# Interface changes in an antibody Fv against ribosomal protein uL23

The target was large ribosomal subunit protein uL23 from *Brevibacillus brevis*.

Target sequence (residues cited without a prefix): MKSLHDVLKRPVITERTTDMMAEKKYVFEVPLKANKTEIKQAVEKVFGVKVEAVNTVRVPAKPKRYGKYSGYTSEWKKAIVKLTDDSKELAFYEGV

Starting Fv (heavy chain H: and light chain L:, each numbered sequentially): VH: EVQLVQSGAEVKKPGESLKISCKGSGYSFTIYAIGWVRQMPGKGLEWMGMIRPSNSKTYYSEKFKVQVTISADKSISTAYLQWSSLKASDTAMYYCARLNLKQLGTMDYWGQGTLVTVSS VL: DIVMTQTPLSLSVTPGQPASISCRSSQSLRLFPYTYLLHWYLQKPGQSPQLLIYEASNRFSGVPDRFSGSGSGTDFTLKISRVEAEDVGVYYCMQSYQSPRTFGQGTKVEIK

A model of the two together, with the target as the first chain:
Amino acid sequence: MKSLHDVLKRPVITERTTDMMAEKKYVFEVPLKANKTEIKQAVEKVFGVKVEAVNTVRVPAKPKRYGKYSGYTSEWKKAIVKLTDDSKELAFYEGV
Amino acid sequence: EVQLVQSGAEVKKPGESLKISCKGSGYSFTIYAIGWVRQMPGKGLEWMGMIRPSNSKTYYSEKFKVQVTISADKSISTAYLQWSSLKASDTAMYYCARLNLKQLGTMDYWGQGTLVTVSS
Amino acid sequence: DIVMTQTPLSLSVTPGQPASISCRSSQSLRLFPYTYLLHWYLQKPGQSPQLLIYEASNRFSGVPDRFSGSGSGTDFTLKISRVEAEDVGVYYCMQSYQSPRTFGQGTKVEIK
Repeated sequence: MKSLHDVLKRPVITERTTDMMAEKKYVFEVPLKANKTEIKQAVEKVFGVKVEAVNTVRVPAKPKRYGKYSGYTSEWKKAIVKLTDDSKELAFYEGV
Repeated sequence: EVQLVQSGAEVKKPGESLKISCKGSGYSFTIYAIGWVRQMPGKGLEWMGMIRPSNSKTYYSEKFKVQVTISADKSISTAYLQWSSLKASDTAMYYCARLNLKQLGTMDYWGQGTLVTVSS
Repeated sequence: DIVMTQTPLSLSVTPGQPASISCRSSQSLRLFPYTYLLHWYLQKPGQSPQLLIYEASNRFSGVPDRFSGSGSGTDFTLKISRVEAEDVGVYYCMQSYQSPRTFGQGTKVEIK
């Protein structure tokens, strides 16, 4: 990884992931090759917080339709990042 | 169409309590958070805090944490802002706004505002 | 708290001329490679605020294309290519990068 922002591709925001924020857990899309150490370092540096744990899950490609066309979603990796209890919450997740 | 309708203007005396409301319609109320913004006369916008109606979790700006209580009743799609004891310095316009997840926590729709005047 | 500083605080513009408003943050608002958690609002006289631009450069639904946003890191700009009478009001930048959300001081735009 050349940049900490290259590790965190986007937030994963669903009804379930917004419920996880009550436990200071945040979900991000990350590169398939990203390891837990890189993800922890990226979150801590980018957001100025302390990370307690990182879990990763690979999400397989799925069939998908686009109107009259069909195809597949790309395989991707999500990271579930637990912040320490004394860390501040991330502002953009407050409104989910 | 998304709408946020706030309760009407209030004229109060110092020491009185007050609860103002913000009713959302045209969308699934529990999916979005409701934020509150203060605008003192002739001044800019100040973030006060918000509530997530699905679990009633609240977040406050430190400035307002002990001055107001934010709540919601999801059964009637309504968020509330309340004071237990108003001060003259609480005179302001108060807006509610819906927080949009896809736009990373922007306030995409706003209520019309509730003017609160506190004077002796 | 992230401090948001707008310049100018007041702007008087001849109709049809461009306007430009600067917003600076006390720290980077970059969340993702091309995503900045900086947003622009307009409060027209006697009205509630309305969203214009989200994530530094995306126009909200129904916003005319004469409004554009740009910038990165800590420096952001809202441009109005040709100011119209309906564009008068106070413009605010706001960050959602870090709790609590904070606004700039506002830039009052008037027609002269």

All structures and outcomes were computed rather than measured, each effect coming from a comparison of predicted interfaces.

## The heavy-chain loops and CDR-L3

The first mutant, H:I31R, retained roughly the predicted affinity of the starting design. That design could not be placed reliably on the target, and the new CDR-H1 arginine only grazed Val96, forming no salt bridge. The starting sequence remained the baseline.

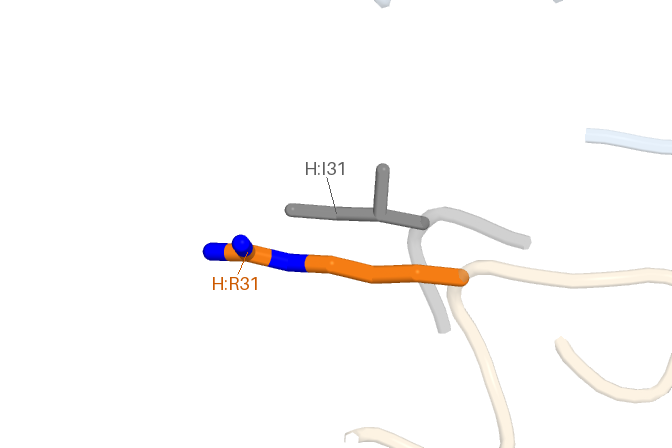
H:I31R is shown with the old side chain gray and the new one orange; target residues, blue in close-ups, were too distant to be drawn here. These views use one predicted model apiece and draw its polar contacts as dashes; the text follows the consensus of the predictions, so the two can differ.

Binding was evaluated for H:L101Y with L:Y97V, which together helped predicted binding and became the baseline. The complex now had a defined pose, with H:Tyr101 of CDR-H3 lying against Ile13, Thr14, Glu15 and Val96, while L:Val97 merely brushed Ala91 and Phe92. A broad ring with a polar hydroxyl plausibly suited this partly polar patch, although removing the light-chain tyrosine may also have contributed.

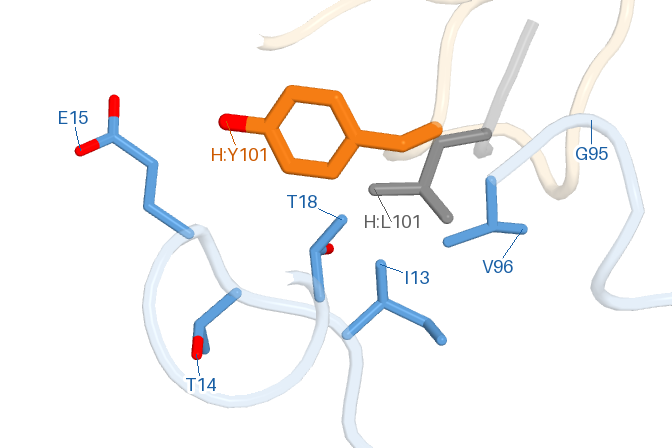
H:L101Y is shown with Ile13, Thr14, Glu15, Thr18, Gly95 and Val96.

In silico, H:L104M with H:G105N left affinity essentially unaltered, and neither change was kept. Methionine covered the same Pro11, Ile13 and Phe92 as leucine, and asparagine, like glycine, made only marginal contact. H:Arg52 lost its hydrogen bonds to the Tyr93 and Val96 backbone, while H:Tyr59 replaced H:Leu99 against Gly95.

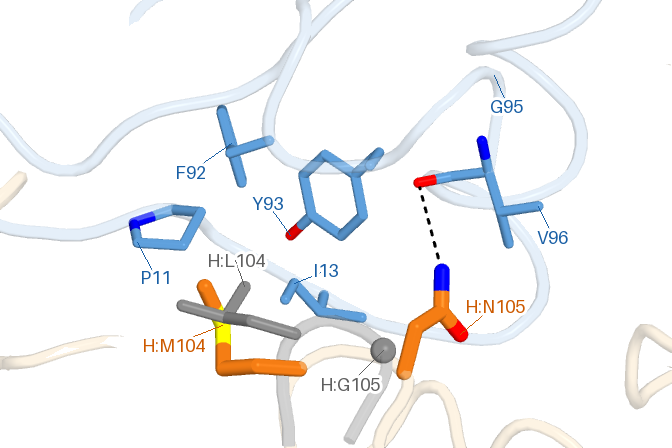
H:L104M and H:G105N are shown with Pro11, Ile13, Phe92, Tyr93, Gly95 and Val96.

With H:S54K, predicted affinity improved over the baseline. The CDR-H2 serine had no consistent partner, whereas lysine formed a salt bridge with Asp19. Its length and positive charge apparently brought this acidic helix residue within reach, and the change was carried forward.

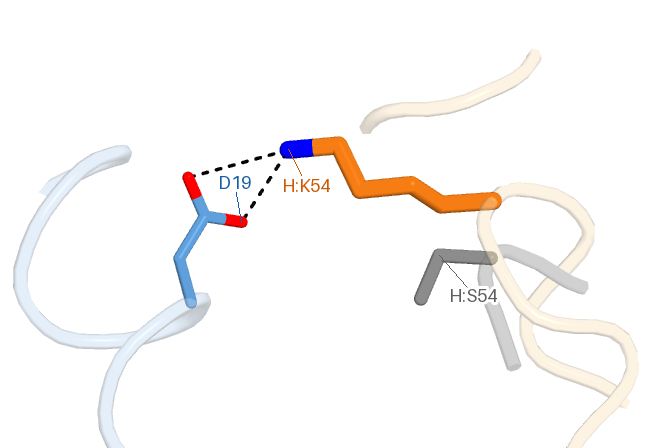
H:S54K is shown with Asp19.

Binding was next evaluated for H:L104M alone, which neither helped nor hurt in the prediction. Both side chains rested on Pro11, Ile13 and Phe92, suggesting that either satisfied this hydrophobic patch in this background. Leucine stayed.

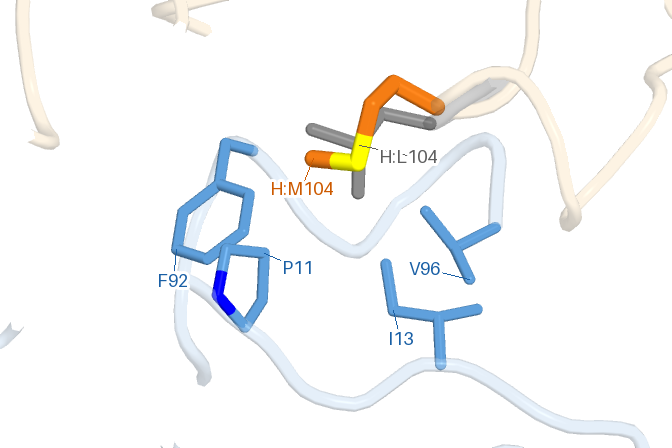
H:L104M is shown with Pro11, Ile13, Phe92 and Val96.

In silico, H:I31N with L:S99K lowered affinity, and the pair was dropped. H:Asn31 added a hydrogen bond to its packing against Glu15, and L:Lys99 replaced the serine's hydrogen bond to Glu94 with packing and a salt bridge. These apparent gains did not explain the result. H:Leu104 lost Phe92, a possible cost, but neither change could be singled out.

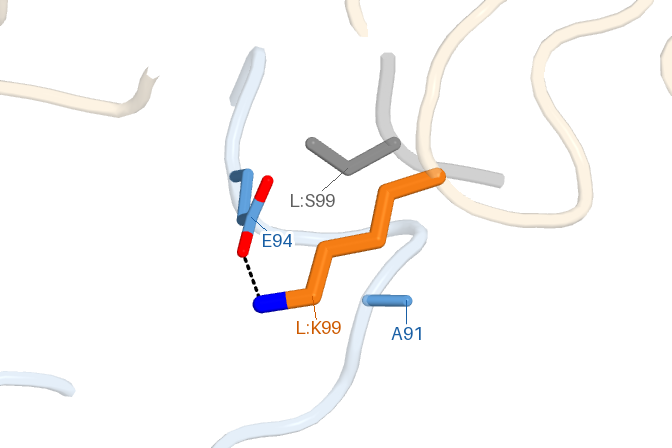
L:S99K is shown with Ala91 and Glu94.

With H:Y101L and H:G105N, predicted affinity diminished sharply versus the baseline, which was retained. Leucine still reached Ile13 and Val96 but gave up the tyrosine's contacts with Thr14 and Thr18, and H:Asn105 only skimmed the target's C-terminus. H:Ile31 left Glu15, and H:Arg52 lost its bonds to the Tyr93 and Glu94 backbone. Because H:G105N had been tolerated in an earlier pair, the missing ring was the likelier cause.

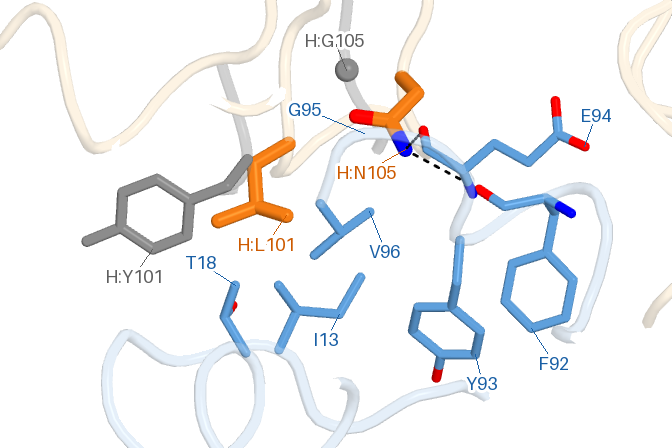
H:Y101L and H:G105N are shown with Ile13, Thr18 and Phe92 through Val96.

Binding was evaluated for H:L99V with L:R101Y, which hurt predicted binding and were set aside. The shorter H:Val99 nearly lost the leucine's contact with Gly95, while L:Tyr101 hydrogen-bonded to the backbone of that glycine, which the arginine had scarcely reached. The new bond may not have repaid the loss of packing, or of a positive charge near the acidic C-terminus.

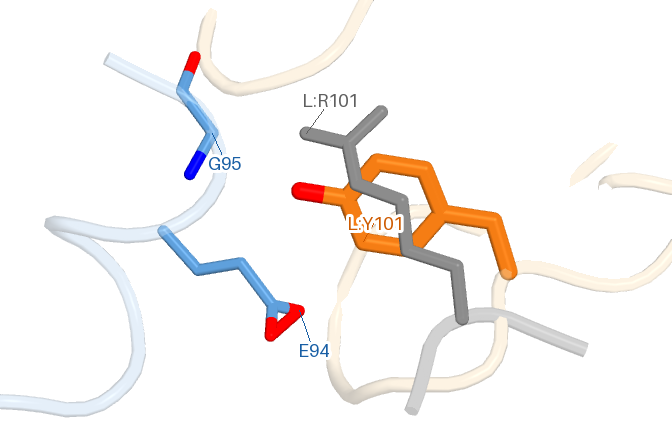
L:R101Y is shown with Glu94 and Gly95.

## CDR-L1, CDR-H3 and their neighbours

In silico, L:F32S lowered affinity greatly and was not kept. This CDR-L1 phenylalanine had nestled among Leu8, Lys9, Arg10, Pro11, Phe28, Phe47 and Phe92, whereas serine touched only Lys9, hydrogen-bonding to its backbone. The binder shifted, bringing L:Gln98 against Val46 and Phe47 and parting H:Ile31 from Glu15, while H:Arg52 lost its bonds to Tyr93 and Glu94 and settled on Val96. The ring therefore seemed to anchor the whole pose in a largely hydrophobic pocket that a small polar residue could not fill.

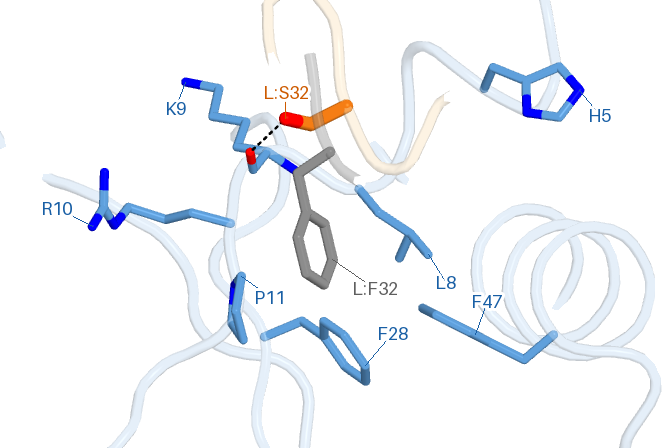
L:F32S is shown with His5, Leu8, Lys9, Arg10, Pro11, Phe28 and Phe47.

With H:G105I, predicted affinity fell below the baseline, so glycine remained. Isoleucine turned a glancing contact with Val96 into packing, H:Ala33 met Gly95, and L:Arg101 bonded to the Glu94 backbone. In exchange, H:Arg52 lost its bond to Glu94 and H:Leu99 left Gly95. A branched side chain here probably disturbed the seating of the target's C-terminus.

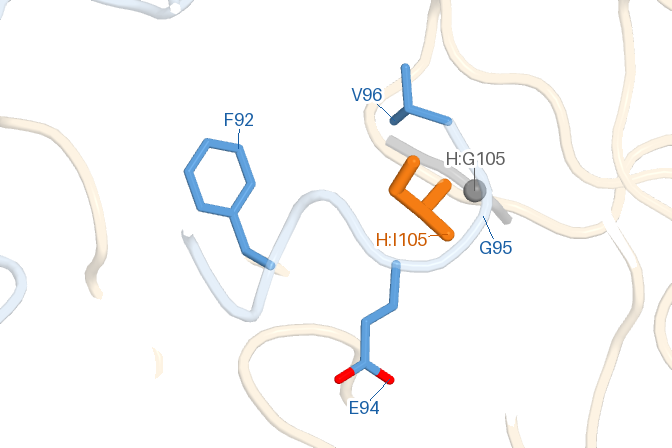
H:G105I is shown with Phe92, Glu94, Gly95 and Val96.

Binding was evaluated for H:I31F with H:Y101L, which severely hurt predicted binding and were discarded. H:Phe31 extended beyond Glu15 to Thr14 and Thr18, while H:Leu101 gave up both threonines and Val96 and rested on Ile13 and Tyr93. H:Lys102 replaced H:Leu104 on Ile13, and both the H:Arg52 bond to Glu94 and the H:Leu99 contact with Gly95 disappeared. A ring supplied from CDR-H1 apparently could not stand in for the tyrosine.

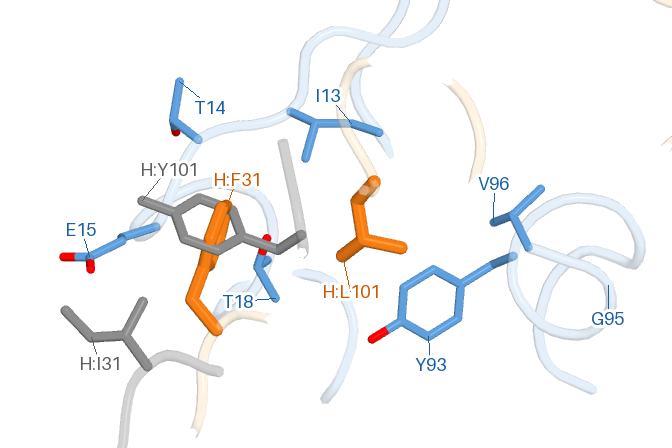
H:I31F and H:Y101L are shown with Ile13, Thr14, Glu15, Thr18, Tyr93 and Val96.

In silico, L:P33K with L:T35I raised affinity, giving a new baseline. Proline had simply leaned on Lys9; lysine formed backbone-to-backbone hydrogen bonds with His5, Leu8 and Lys9 and lay against Asp6 and Lys9. L:Ile35 met Arg10 and Pro11, where threonine had lacked a stable contact. Between them, L:Tyr34 gained a backbone bond with Lys9 and packing on Lys9 and Arg10, although elsewhere H:Leu104 lost Phe92. Proline has no amide hydrogen and restricts the main chain, so its removal plausibly let the loop pair with the target's strand, but the two changes were not tested separately.

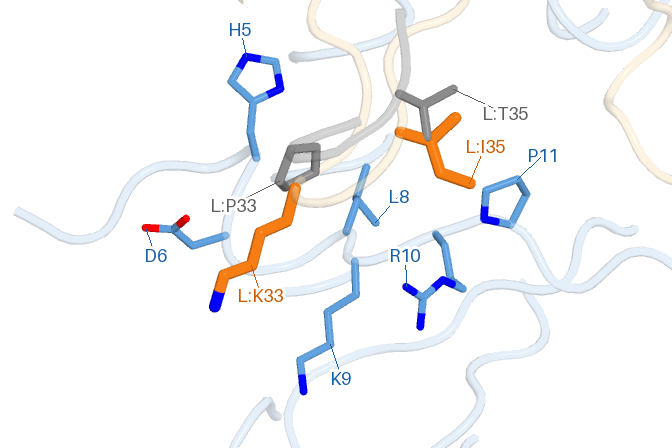
L:P33K and L:T35I are shown with His5, Asp6 and Leu8 through Pro11.

With H:L104M in this background, predicted affinity improved over the baseline, and the change was adopted. Leucine now touched only Pro11 and Ile13, and methionine restored the contact with Phe92. Its longer, more flexible side chain seemed to pay only once leucine fell short, which would explain why the same change had earlier been neutral.

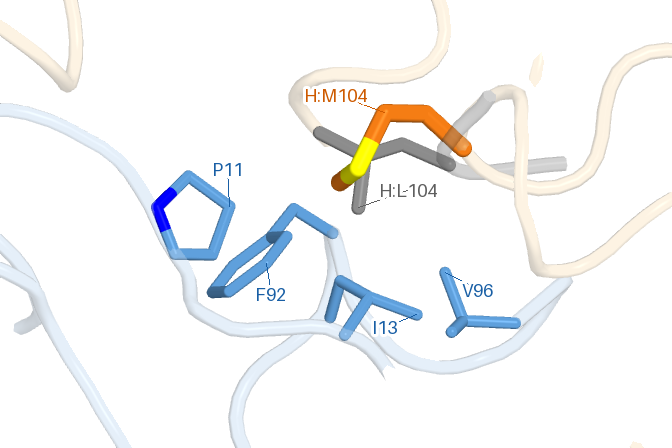
H:L104M is shown with Pro11, Ile13, Phe92 and Val96.

Binding was evaluated for L:K33G, which hurt predicted binding, so lysine was kept. Glycine preserved the backbone bonds with His5, Leu8 and Lys9, and L:Tyr34 gained a hydrogen bond to Lys9, but the lysine's packing against Asp6 and Lys9 vanished. Backbone pairing thus appeared to be only part of this position's contribution, and glycine's flexibility may have added a cost.

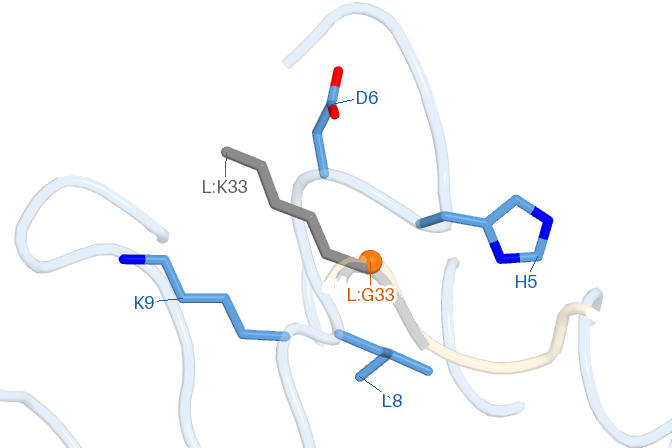
L:K33G is shown with His5, Asp6, Leu8 and Lys9.

In silico, H:Y101L with L:Y34N lowered affinity steeply, and the baseline stood. Leucine lay against Ile13, Met21, Phe92, Tyr93 and Val96 but abandoned Thr14, Glu15 and Thr18. L:Asn34 lost the tyrosine's backbone bond and packing, keeping only a faint contact with Lys9. H:Arg52, H:Leu99 and H:Met104 also lost Glu94, Gly95 and Ile13, respectively. Either change could have contributed, and the new hydrophobic contacts evidently did not compensate.

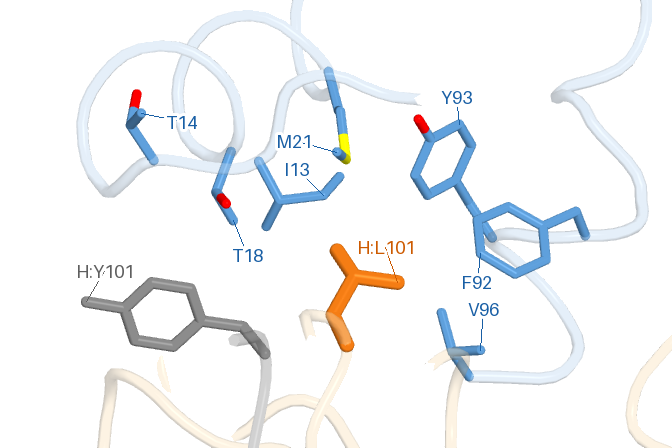
H:Y101L is shown with Ile13, Thr14, Thr18, Met21, Phe92, Tyr93 and Val96.

With H:G105N and H:T106G, predicted affinity diminished versus the baseline, and neither was retained. H:Asn105 gained a hydrogen bond to the Glu94 backbone, but H:Arg52 lost its bonds to Tyr93 and Glu94, and H:Met104 left Ile13. Neither H:Thr106 nor H:Gly106 held the target consistently, so any effect there was presumably indirect, perhaps through a looser loop.

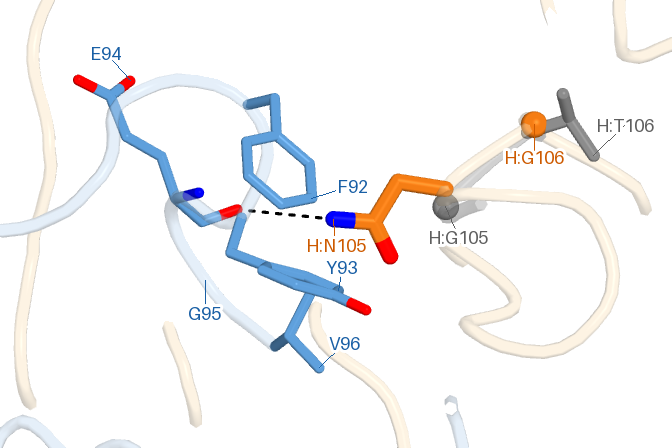
H:G105N and H:T106G are shown with Phe92 through Val96.

## The interface as a whole

The best design combined H:S54K, H:L101Y, H:L104M, L:P33K, L:T35I and L:Y97V. It had a confidently modelled interface and was predicted to bind far better than the start.

Its sequence was: VH: EVQLVQSGAEVKKPGESLKISCKGSGYSFTIYAIGWVRQMPGKGLEWMGMIRPKNSKTYYSEKFKVQVTISADKSISTAYLQWSSLKASDTAMYYCARLNYKQMGTMDYWGQGTLVTVSS VL: DIVMTQTPLSLSVTPGQPASISCRSSQSLRLFKYIYLLHWYLQKPGQSPQLLIYEASNRFSGVPDRFSGSGSGTDFTLKISRVEAEDVGVYYCMQSVQSPRTFGQGTKVEIK

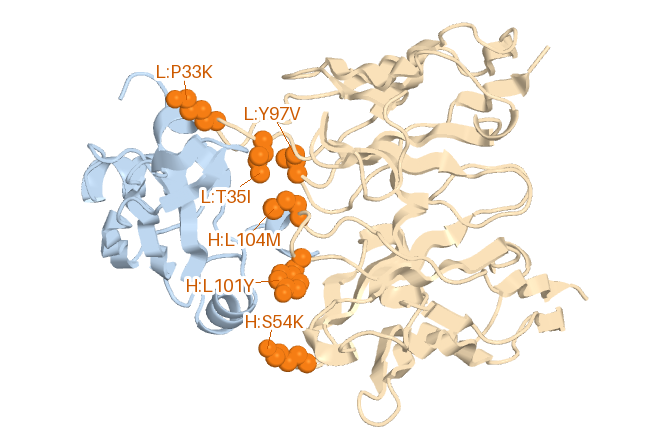
The final complex is shown with the target pale blue, the binder pale orange and the side chains that differ from the start as orange spheres.

In the light chain, the predictions favored an aromatic anchor, L:Phe32, in the pocket lined by Leu8, Pro11, Phe28, Phe47 and Phe92. Beside it, they favored a backbone free to pair with the target around Lys9, bearing side chains large enough to pack there, as in L:Lys33, L:Tyr34 and L:Ile35.

In the heavy chain, they favored the ring of H:Tyr101 against Thr14, Glu15 and Thr18, the positive charge of H:Lys54 opposite Asp19, and the flexible, hydrophobic H:Met104 across Pro11, Ile13 and Phe92. The target's C-terminal segment was held by H:Arg52 along its backbone, H:Leu99 on Gly95 and L:Ser99 at Glu94, with the untested H:Lys57 and H:Tyr59 engaging Glu89.

The predictions disfavored shrinking L:Phe32 or L:Lys33, placing a branched side chain at H:Gly105, and every combination that returned H:Tyr101 to leucine. Added polar bonds brought no predicted gain in several mutants that also disturbed existing contacts.